A tryptophan stands out on one helix of this bacterial HNH endonuclease, with a glutamate beside it and a leucine one turn away. Together with tyrosines and an isoleucine from another helix, they form the surface that our nanobody faces.

Target sequence: MAAWLYDKYPYIKSYLDKPKSLEELQRNVGKLEKGYEVHHIVEQTSAERDGYSREDIDAPDNLVRIPTLKHWEITGWYMAPRKDYSGLSPREYLRGKSWDVRRKVGLDALRKFEVLKP

Starting nanobody: QVQLVESGGGLVQAGGSLKVSCAASGRIPMFAQMAWFRQAPGKEREFVSGIIFDLITAYADSVKGRFTISRDNTKNTVSLQMDSLKPEDTAVYYCAAALRINFDFSPEEGYQYWGQGTQVTVSS

Modelled complex:
């Protein structure tokens, strides 16, 4: 009984975290903790497809540690057609866009999902 | 457009088992949360079971221990295994989905995508 609750609880607990500063999210990247995972500010799938280097994609300034369930929700957000993007998904919208545009979208997603402070 | 399509409904005798499934098609986001609701004739639609990704599940009290929800996140497919069926389980079963987590599984307004339903009939 306790082992089952112990297994699921970290994901629920981390999901309920208050938003954090970018500096704090980035400082935490090296800290392994159940319920959290490393997340790319500039979404790696679309950036790699458009030819950005692995070095840039995985650079420390592009990484944050966020709640696992928030990471999965944001992944789904990148895939969904949206009115804000004229019916394109964010991932489709980002085709051919600059690093700075991609980073703005990524930071906006982190704010939308209450991971990053406004 | 996203379509949810239920399958696996049918007629079964009391005490029997049935599995209903729901698949999403179209330009498919990864849904954070999926659920089954049911509506019997003359009654309001009610929550049956829900699942957040493939991790957290919930069940209405009337089906606990008899029904099992499961999910394949890679295909946005959810299934409901229904064992020890009773005539009271007779209903149209609806699949529902949401892009955002709602830990209060039962409110219908927490789900933006709905299937058209599949009939389950349990005879005495």
């Amino acid at each position: 009984m306790a082992a089952w609750l112990y297994d699921k609880y970290p994901y629920i607990k981390s999901y309920l975290d208050k938003p954090k500063s970018l500096e704090e999210l980035q400082r935490n990247v090296g800290k392994l903790e159940k319920g959290y995972e490393v997340h790319h500010i500039v979404e790696q799938t679309s950036a790699e497809r458009d030819g950005y280097s692995r070095e840039d994609i995985d650079a420390p300034d592009n990484l944050v540690r966020i709640p696992t369930l928030k990471h999965w929700e944001i992944t789904g957000w990148y895939m969904a057609p949206r009115k804000d993007y004229s019916g394109l998904s964010p991932r489709e919208y980002l085709r051919g866009k600059s690093w700075d545009v991609r980073r703005k979208v990524g930071l906006d997603a982190l704010r939308k999902f209450e991971v990053l402070k406004p | 457009q996203v379509q949810l399509v239920e399958s696996g409904g049918g007629l079964v005798q009391a005490g029997g088992s049935l599995k209903v499934s729901c698949a999403a098609s179209g330009r498919i986001p990864m849904f954070a949360q999926m659920a089954w609701f049911r509506q019997a004739p003359g009654k309001e639609r009610e929550f049956v079971s829900g699942i957040i990704f493939d991790l957290i599940t919930a069940y209405a009290d009337s089906v606990k221990g008899r029904f099992t929800i499961s999910r394949d996140n890679t295909k946005n497919t959810v299934s409901l295994q229904m064992d020890s069926l009773k005539p009271e389980d007779t209903a149209v079963y609806y699949c529902a989905a949401a892009l955002r987590i709602n830990f209060d599984f039962s409110p219908e307004e927490g789900y933006q995508y709905w299937g058209q339903g599949t009939q389950v009939t349990v005879s005495s």

All structures and outcomes described here are computed predictions, not laboratory measurements. Residues are numbered sequentially along each chain, not by an antibody scheme.

At the start, the binder's CDR2 rests Phe53 against the target's Leu69, Trp72 and Glu73, while Leu55 and Ile56 reach toward the target's N-terminal helix. From CDR3, Arg100 and Ile101 engage target Glu73, and Phe103 lies on target Ile12 and Tyr15. In CDR1, Arg27 forms a salt bridge with target Glu92. Each mutant is compared with the working design, meaning the best one so far, and every replacement is in the binder.

## Mutant 1: positions 32 and 103

From what the model says, isoleucine in place of Ala32, with glutamate in place of Phe103, likely diminishes binding greatly. Ala32, in CDR1, only grazes target Glu73, whereas Phe103 covers target Ile12 and Tyr15. The mutant cannot be placed reliably on the target. A charge on that nonpolar patch is plausibly costly, but the two replacements cannot be judged separately.

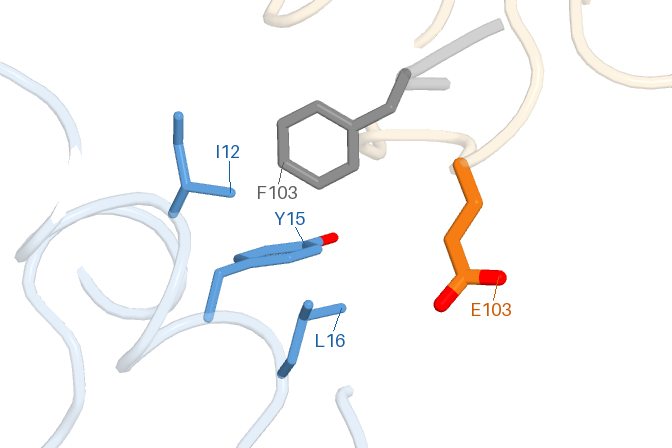
Glutamate (orange) in place of Phe103 (gray), with target Ile12, Tyr15 and Leu16 in blue. Here and below, any dashes link polar atoms that lie close in one sampled model; only those that persist from model to model count as bonds in the text.

## Mutant 2: position 55

Carrying tyrosine in place of Leu55, the binder is predicted to attach less firmly. Leucine touches target Lys8 and Tyr11. Tyrosine meets target Tyr11, Thr68, Leu69 and Trp72, with a hydrogen bond to Trp72 and a backbone hydrogen bond to Lys8. However, binder Phe53 loses target Leu69, so the new ring may gain its contacts by crowding a neighbour.

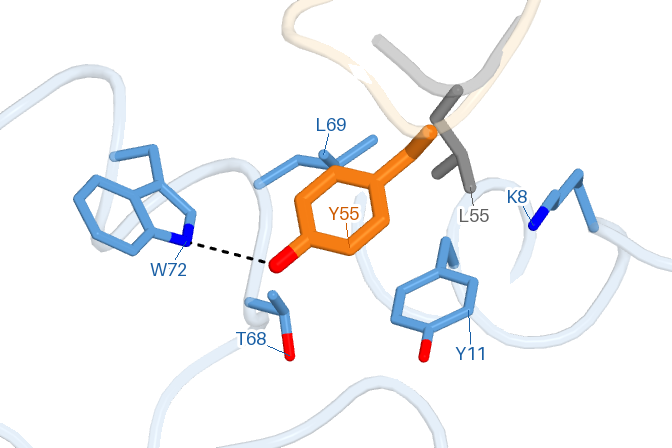
Tyrosine in place of Leu55, with target Lys8, Tyr11, Thr68, Leu69 and Trp72.

## Mutant 3: position 101

Valine in place of Ile101 is predicted to be about neutral for binding, relative to the working design. One carbon smaller, valine gives up target Leu69 but keeps Tyr15, Glu73 and the backbone hydrogen bond to Glu73. Binder Phe103 picks up Leu69 and binder Arg100 gains a hydrogen bond to Tyr15, which may compensate. The replacement is not carried forward from this mutant.

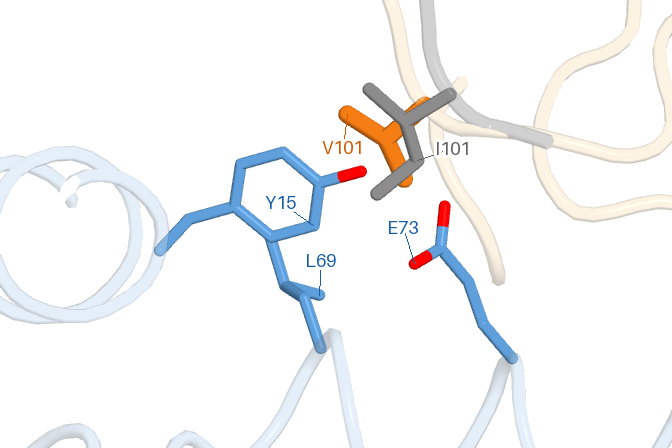
Valine in place of Ile101, with target Tyr15, Leu69 and Glu73.

## Mutant 4: position 28

The model suggests that valine in place of Ile28 has little or no effect on binding. This CDR1 isoleucine only brushes target Met79, and valine makes no lasting contact, so there seems little to lose. The working design stays as it is.

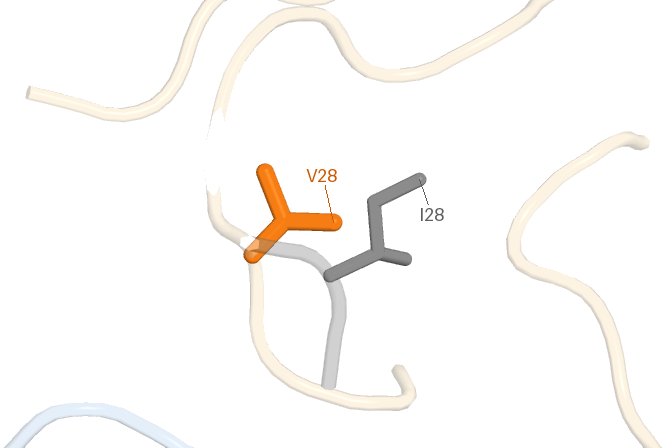
Valine in place of Ile28, with no target residue near enough to draw.

## Mutant 5: position 53

With leucine in place of Phe53, the binder is expected to attach far less firmly. The phenyl ring spans target Leu69, Trp72 and Glu73, and without it the model finds no dependable bound arrangement. Leucine is also hydrophobic, which suggests that the ring's size and flat shape matter.

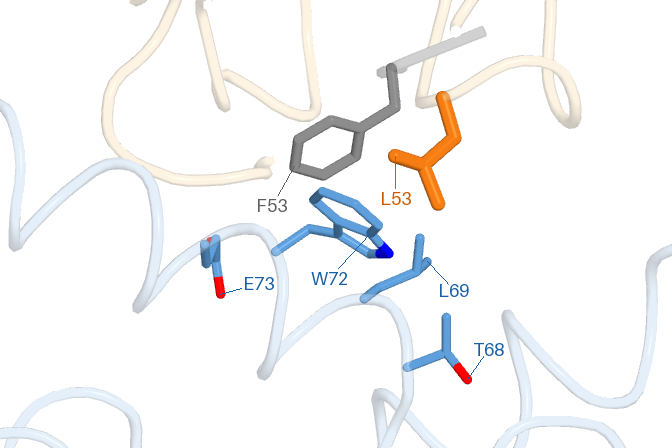
Leucine in place of Phe53, with target Thr68, Leu69, Trp72 and Glu73.

## Mutant 6: positions 55 and 103

Threonine in place of Leu55, with methionine in place of Phe103, is predicted to be strongly detrimental to binding. The original pair covers target Lys8, Tyr11, Ile12 and Tyr15, and the mutant's placement is too uncertain to read contacts from. A short polar side chain and a flexible one may cover this stretch poorly, though either could be responsible.

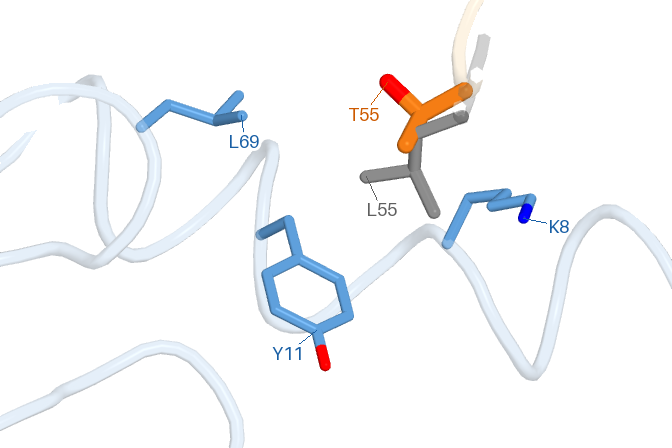
Threonine in place of Leu55, with target Lys8, Tyr11 and Leu69.

## Mutant 7: positions 53 and 55

According to the model, tryptophan in place of Phe53, with methionine in place of Leu55, likely diminishes binding. Tryptophan keeps target Trp72 and Glu73 but loses Leu69, which binder Phe103 picks up. Methionine keeps target Tyr11 and trades Lys8 for Thr68.

Further away, binder Pro29 leaves target Ala80, binder Arg100 leaves target Phe113, and binder Ile101 loses its backbone hydrogen bond to Glu73. The pair appears to disturb how the other loops sit.

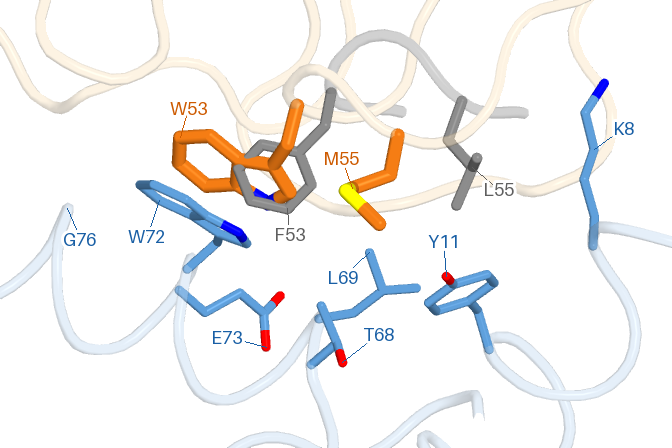
Tryptophan in place of Phe53 and methionine in place of Leu55, with target residues including Tyr11, Thr68, Leu69, Trp72 and Glu73.

## Mutant 8: positions 32 and 56

Carrying leucine in place of Ala32 and tyrosine in place of Ile56, the binder is predicted to attach much less firmly. Beforehand, Ala32 sits just within reach of target Glu73 and Ile56 leans on target Ile12. Afterwards, no convincing complex emerges. Both replacements add bulk, so crowding at either position is a possible cause.

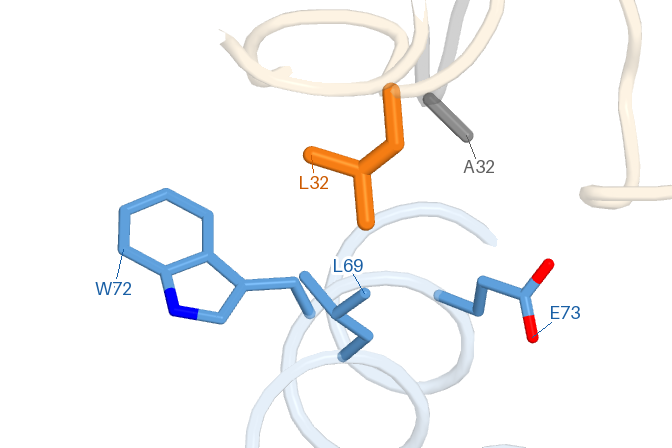
Leucine in place of Ala32, with target Leu69, Trp72 and Glu73.

## Mutant 9: position 30

Glycine in place of Met30 is predicted to be beneficial for binding. Methionine lies against target Trp72 and Thr75, while glycine merely skims Gly76, so the contacts do not explain the gain. Perhaps shedding the side chain and freeing the backbone lets CDR1 settle more comfortably. Gly30 enters the working design.

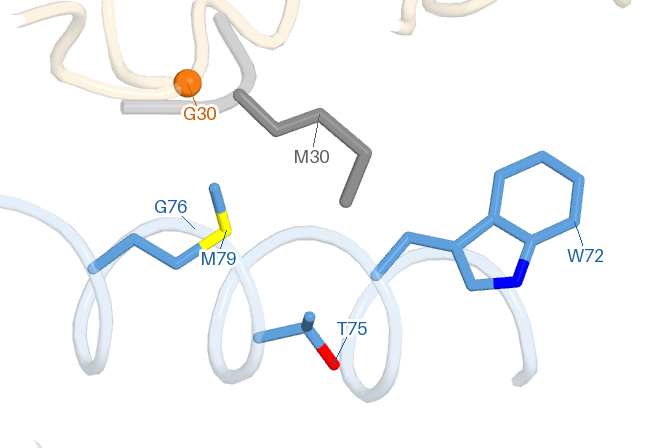
Glycine in place of Met30, with target Trp72, Thr75, Gly76 and Met79.

## Mutant 10: position 29

From what the model says, alanine in place of Pro29 likely enhances binding. With Gly30 next door, proline makes only glancing contact with target Gly76 and Ala80, and alanine does the same. The contacts offer no explanation, although removing proline's ring may relax the loop's backbone. Ala29 joins Gly30 in the working design.

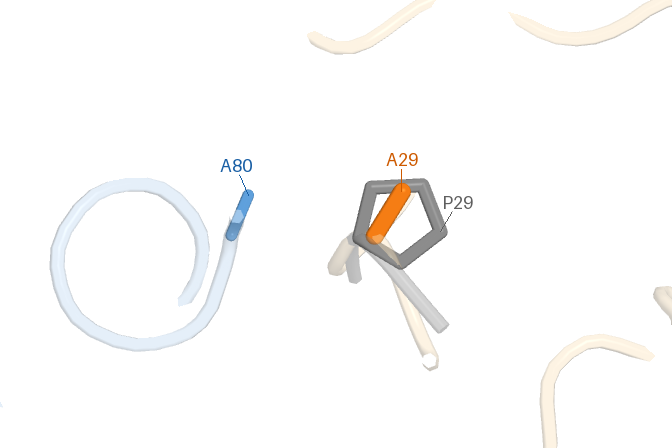
Alanine in place of Pro29, with target Ala80.

## Mutant 11: position 53

With isoleucine in place of Phe53, the binder is expected to hold the target far less firmly. Isoleucine retains target Leu69 and Trp72 but misses Glu73. New contacts, from binder Ala32 to Trp72 and from binder Ile52 to Leu69, do not make up the difference. A compact, branched side chain seems unable to fill the ring's space.

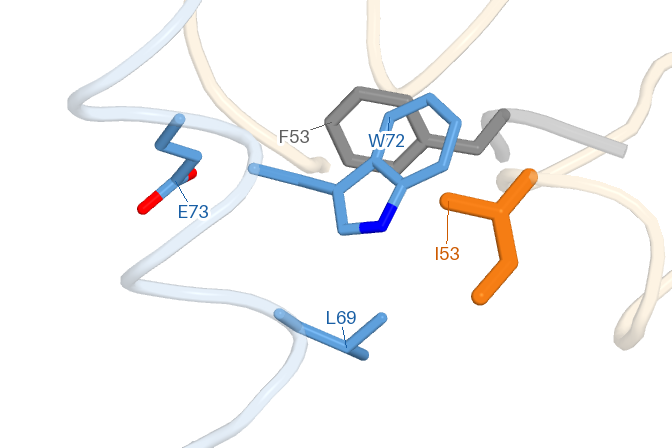
Isoleucine in place of Phe53, with target Leu69, Trp72 and Glu73.

## Mutant 12: positions 28 and 101

Threonine in place of Ile28, with valine in place of Ile101, is predicted to benefit binding relative to the working design. Ile28 by now just grazes target Ala80 and Pro81, whereas the smaller threonine settles against Met79. Valine again releases target Leu69 while keeping Tyr15, Glu73 and the backbone hydrogen bond.

Valine alone is about neutral in the starting design, but CDR1 has since changed and threonine is not tested alone, so the gain belongs to the pair. Both are carried forward.

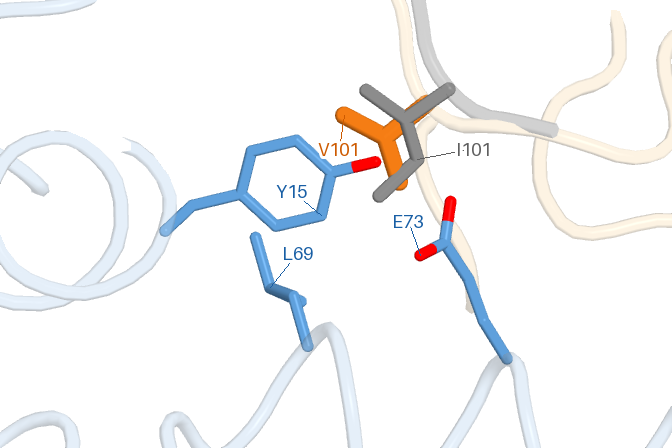
Valine in place of Ile101, beside target Tyr15, Leu69 and Glu73.

## Mutant 13: position 53

The model indicates that tyrosine in place of Phe53 likely diminishes binding. The ring still meets target Leu69 and Trp72, but its packing against Glu73 gives way to a hydrogen bond with that residue's backbone. Binder Leu55 also loses the Trp72 contact it has in the working design. Accommodating the hydroxyl may cost more in packing than the bond returns.

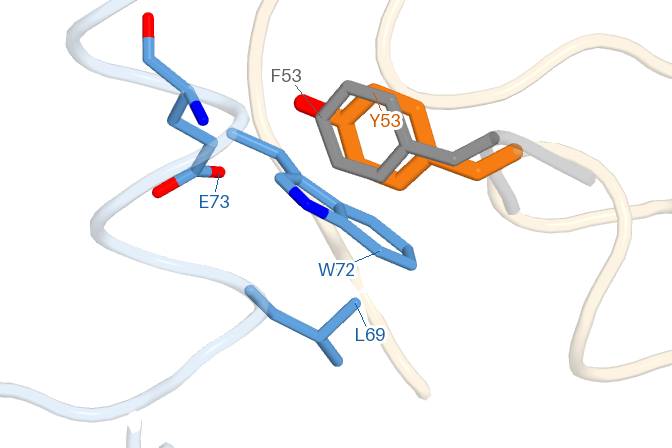
Tyrosine in place of Phe53, with target Leu69, Trp72 and Glu73.

## Mutant 14: position 103

Carrying serine in place of Phe103, the binder is predicted to attach far less firmly. In the working design this ring links target Ile12 and Tyr15 on one helix with Leu69 on another. With serine, the model cannot settle on a binding position. As the only replacement, it points to a need for a large nonpolar surface here.

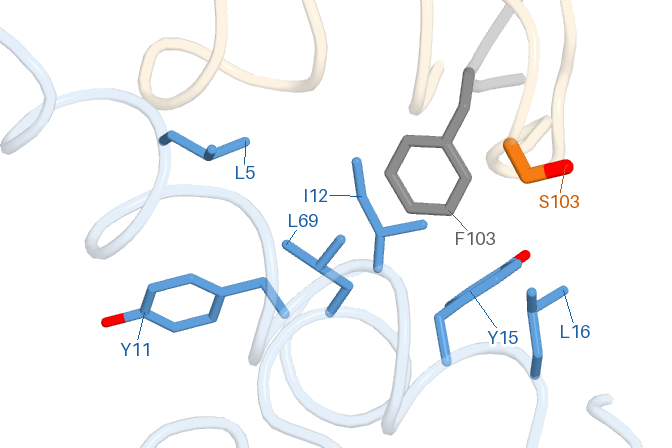
Serine in place of Phe103, with target residues including Ile12, Tyr15 and Leu69.

## Mutant 15: position 53

Arginine in place of Phe53 is expected to be strongly detrimental to binding. Arginine keeps target Trp72 and forms a salt bridge with Glu37, but leaves Leu69 and Glu73. The binder's own Asn73 gains contact with Trp72 as its Leu55 loses it, and its Arg100 loses a hydrogen bond to target Tyr15. The new charge pair apparently cannot replace the ring's packing.

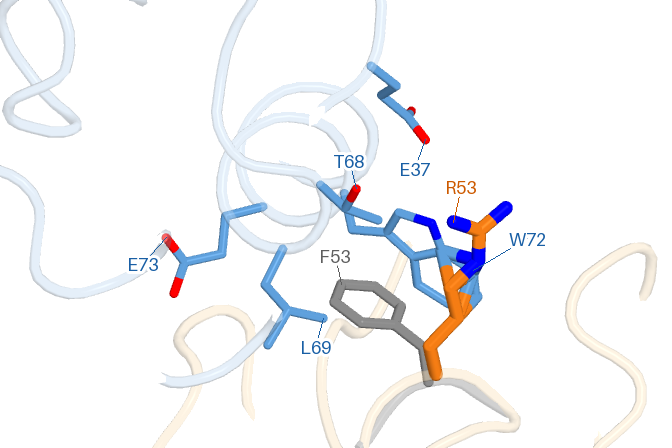
Arginine in place of Phe53, with target Glu37, Thr68, Leu69, Trp72 and Glu73.

## Mutant 16: position 53

By the model's account, leucine in place of Phe53, now in the updated working design, likely diminishes binding greatly. Like isoleucine, it touches target Leu69 and Trp72 but not Glu73. The binder shifts, its Leu55 leaves Trp72, and its Arg27 loses both target Pro81 and the salt bridge to Glu92. The ring may therefore help position the whole nanobody.

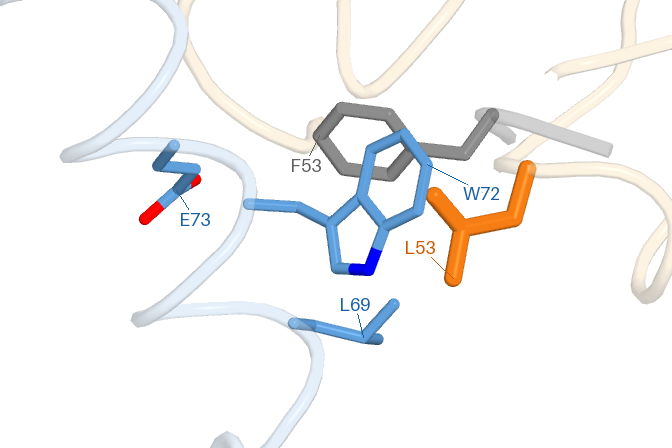
Leucine in place of Phe53, with target Leu69, Trp72 and Glu73.

## What this target wants

The best design is mutant 12, which carries Thr28, Ala29, Gly30 and Val101. It is predicted to bind far better than the starting nanobody, and its interface is modelled with confidence.

Final nanobody: QVQLVESGGGLVQAGGSLKVSCAASGRTAGFAQMAWFRQAPGKEREFVSGIIFDLITAYADSVKGRFTISRDNTKNTVSLQMDSLKPEDTAVYYCAAALRVNFDFSPEEGYQYWGQGTQVTVSS

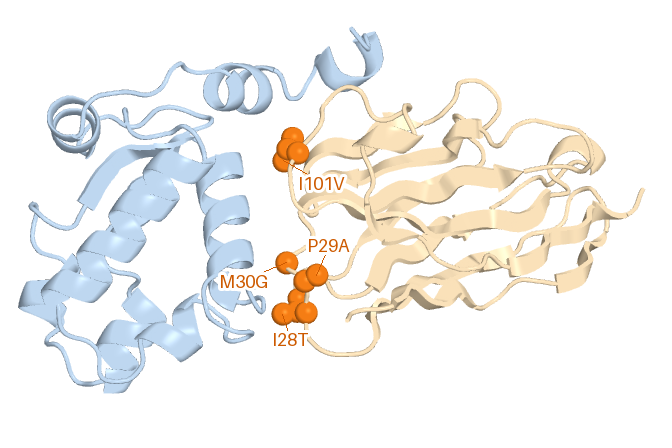
The whole final complex, with the target pale blue, the binder pale orange and the side chains that differ from the start as orange spheres.

The predictions favor a nonpolar core built on two binder phenylalanines. Phe53 lies across target Leu69, Trp72 and Glu73, and Phe103 covers target Ile12, Tyr15 and Leu69. Medium-sized aliphatic side chains surround them: Leu55 on target Tyr11 and Trp72, Ile56 on target Ile12, and valine or isoleucine at 101 on target Tyr15 and Glu73.

Polar contacts complete the interface. Target Glu73 takes a backbone hydrogen bond from binder position 101 and a salt bridge from binder Arg100, which also meets target Tyr15 and Phe113, despite lying near the like-charged Lys70. Binder Arg27 rests on target Pro81 and pairs with Glu92. Neither arginine is varied, so their value is inferred from contacts alone.

In CDR1, the predictions favor small residues: alanine at 29, glycine at 30 and, when introduced along with Val101, threonine at 28 against target Met79. They disfavor leucine, isoleucine, arginine and even tyrosine at 53, serine at 103, and tyrosine at 55. Extra bulk at 32 or 56, tryptophan at 53, threonine or methionine at 55, and glutamate or methionine at 103 also deserve caution, though each appears only in a pair. On this surface, an added hydrogen bond or salt bridge is not expected to pay off when it unsettles the packing around target Leu69 and Trp72.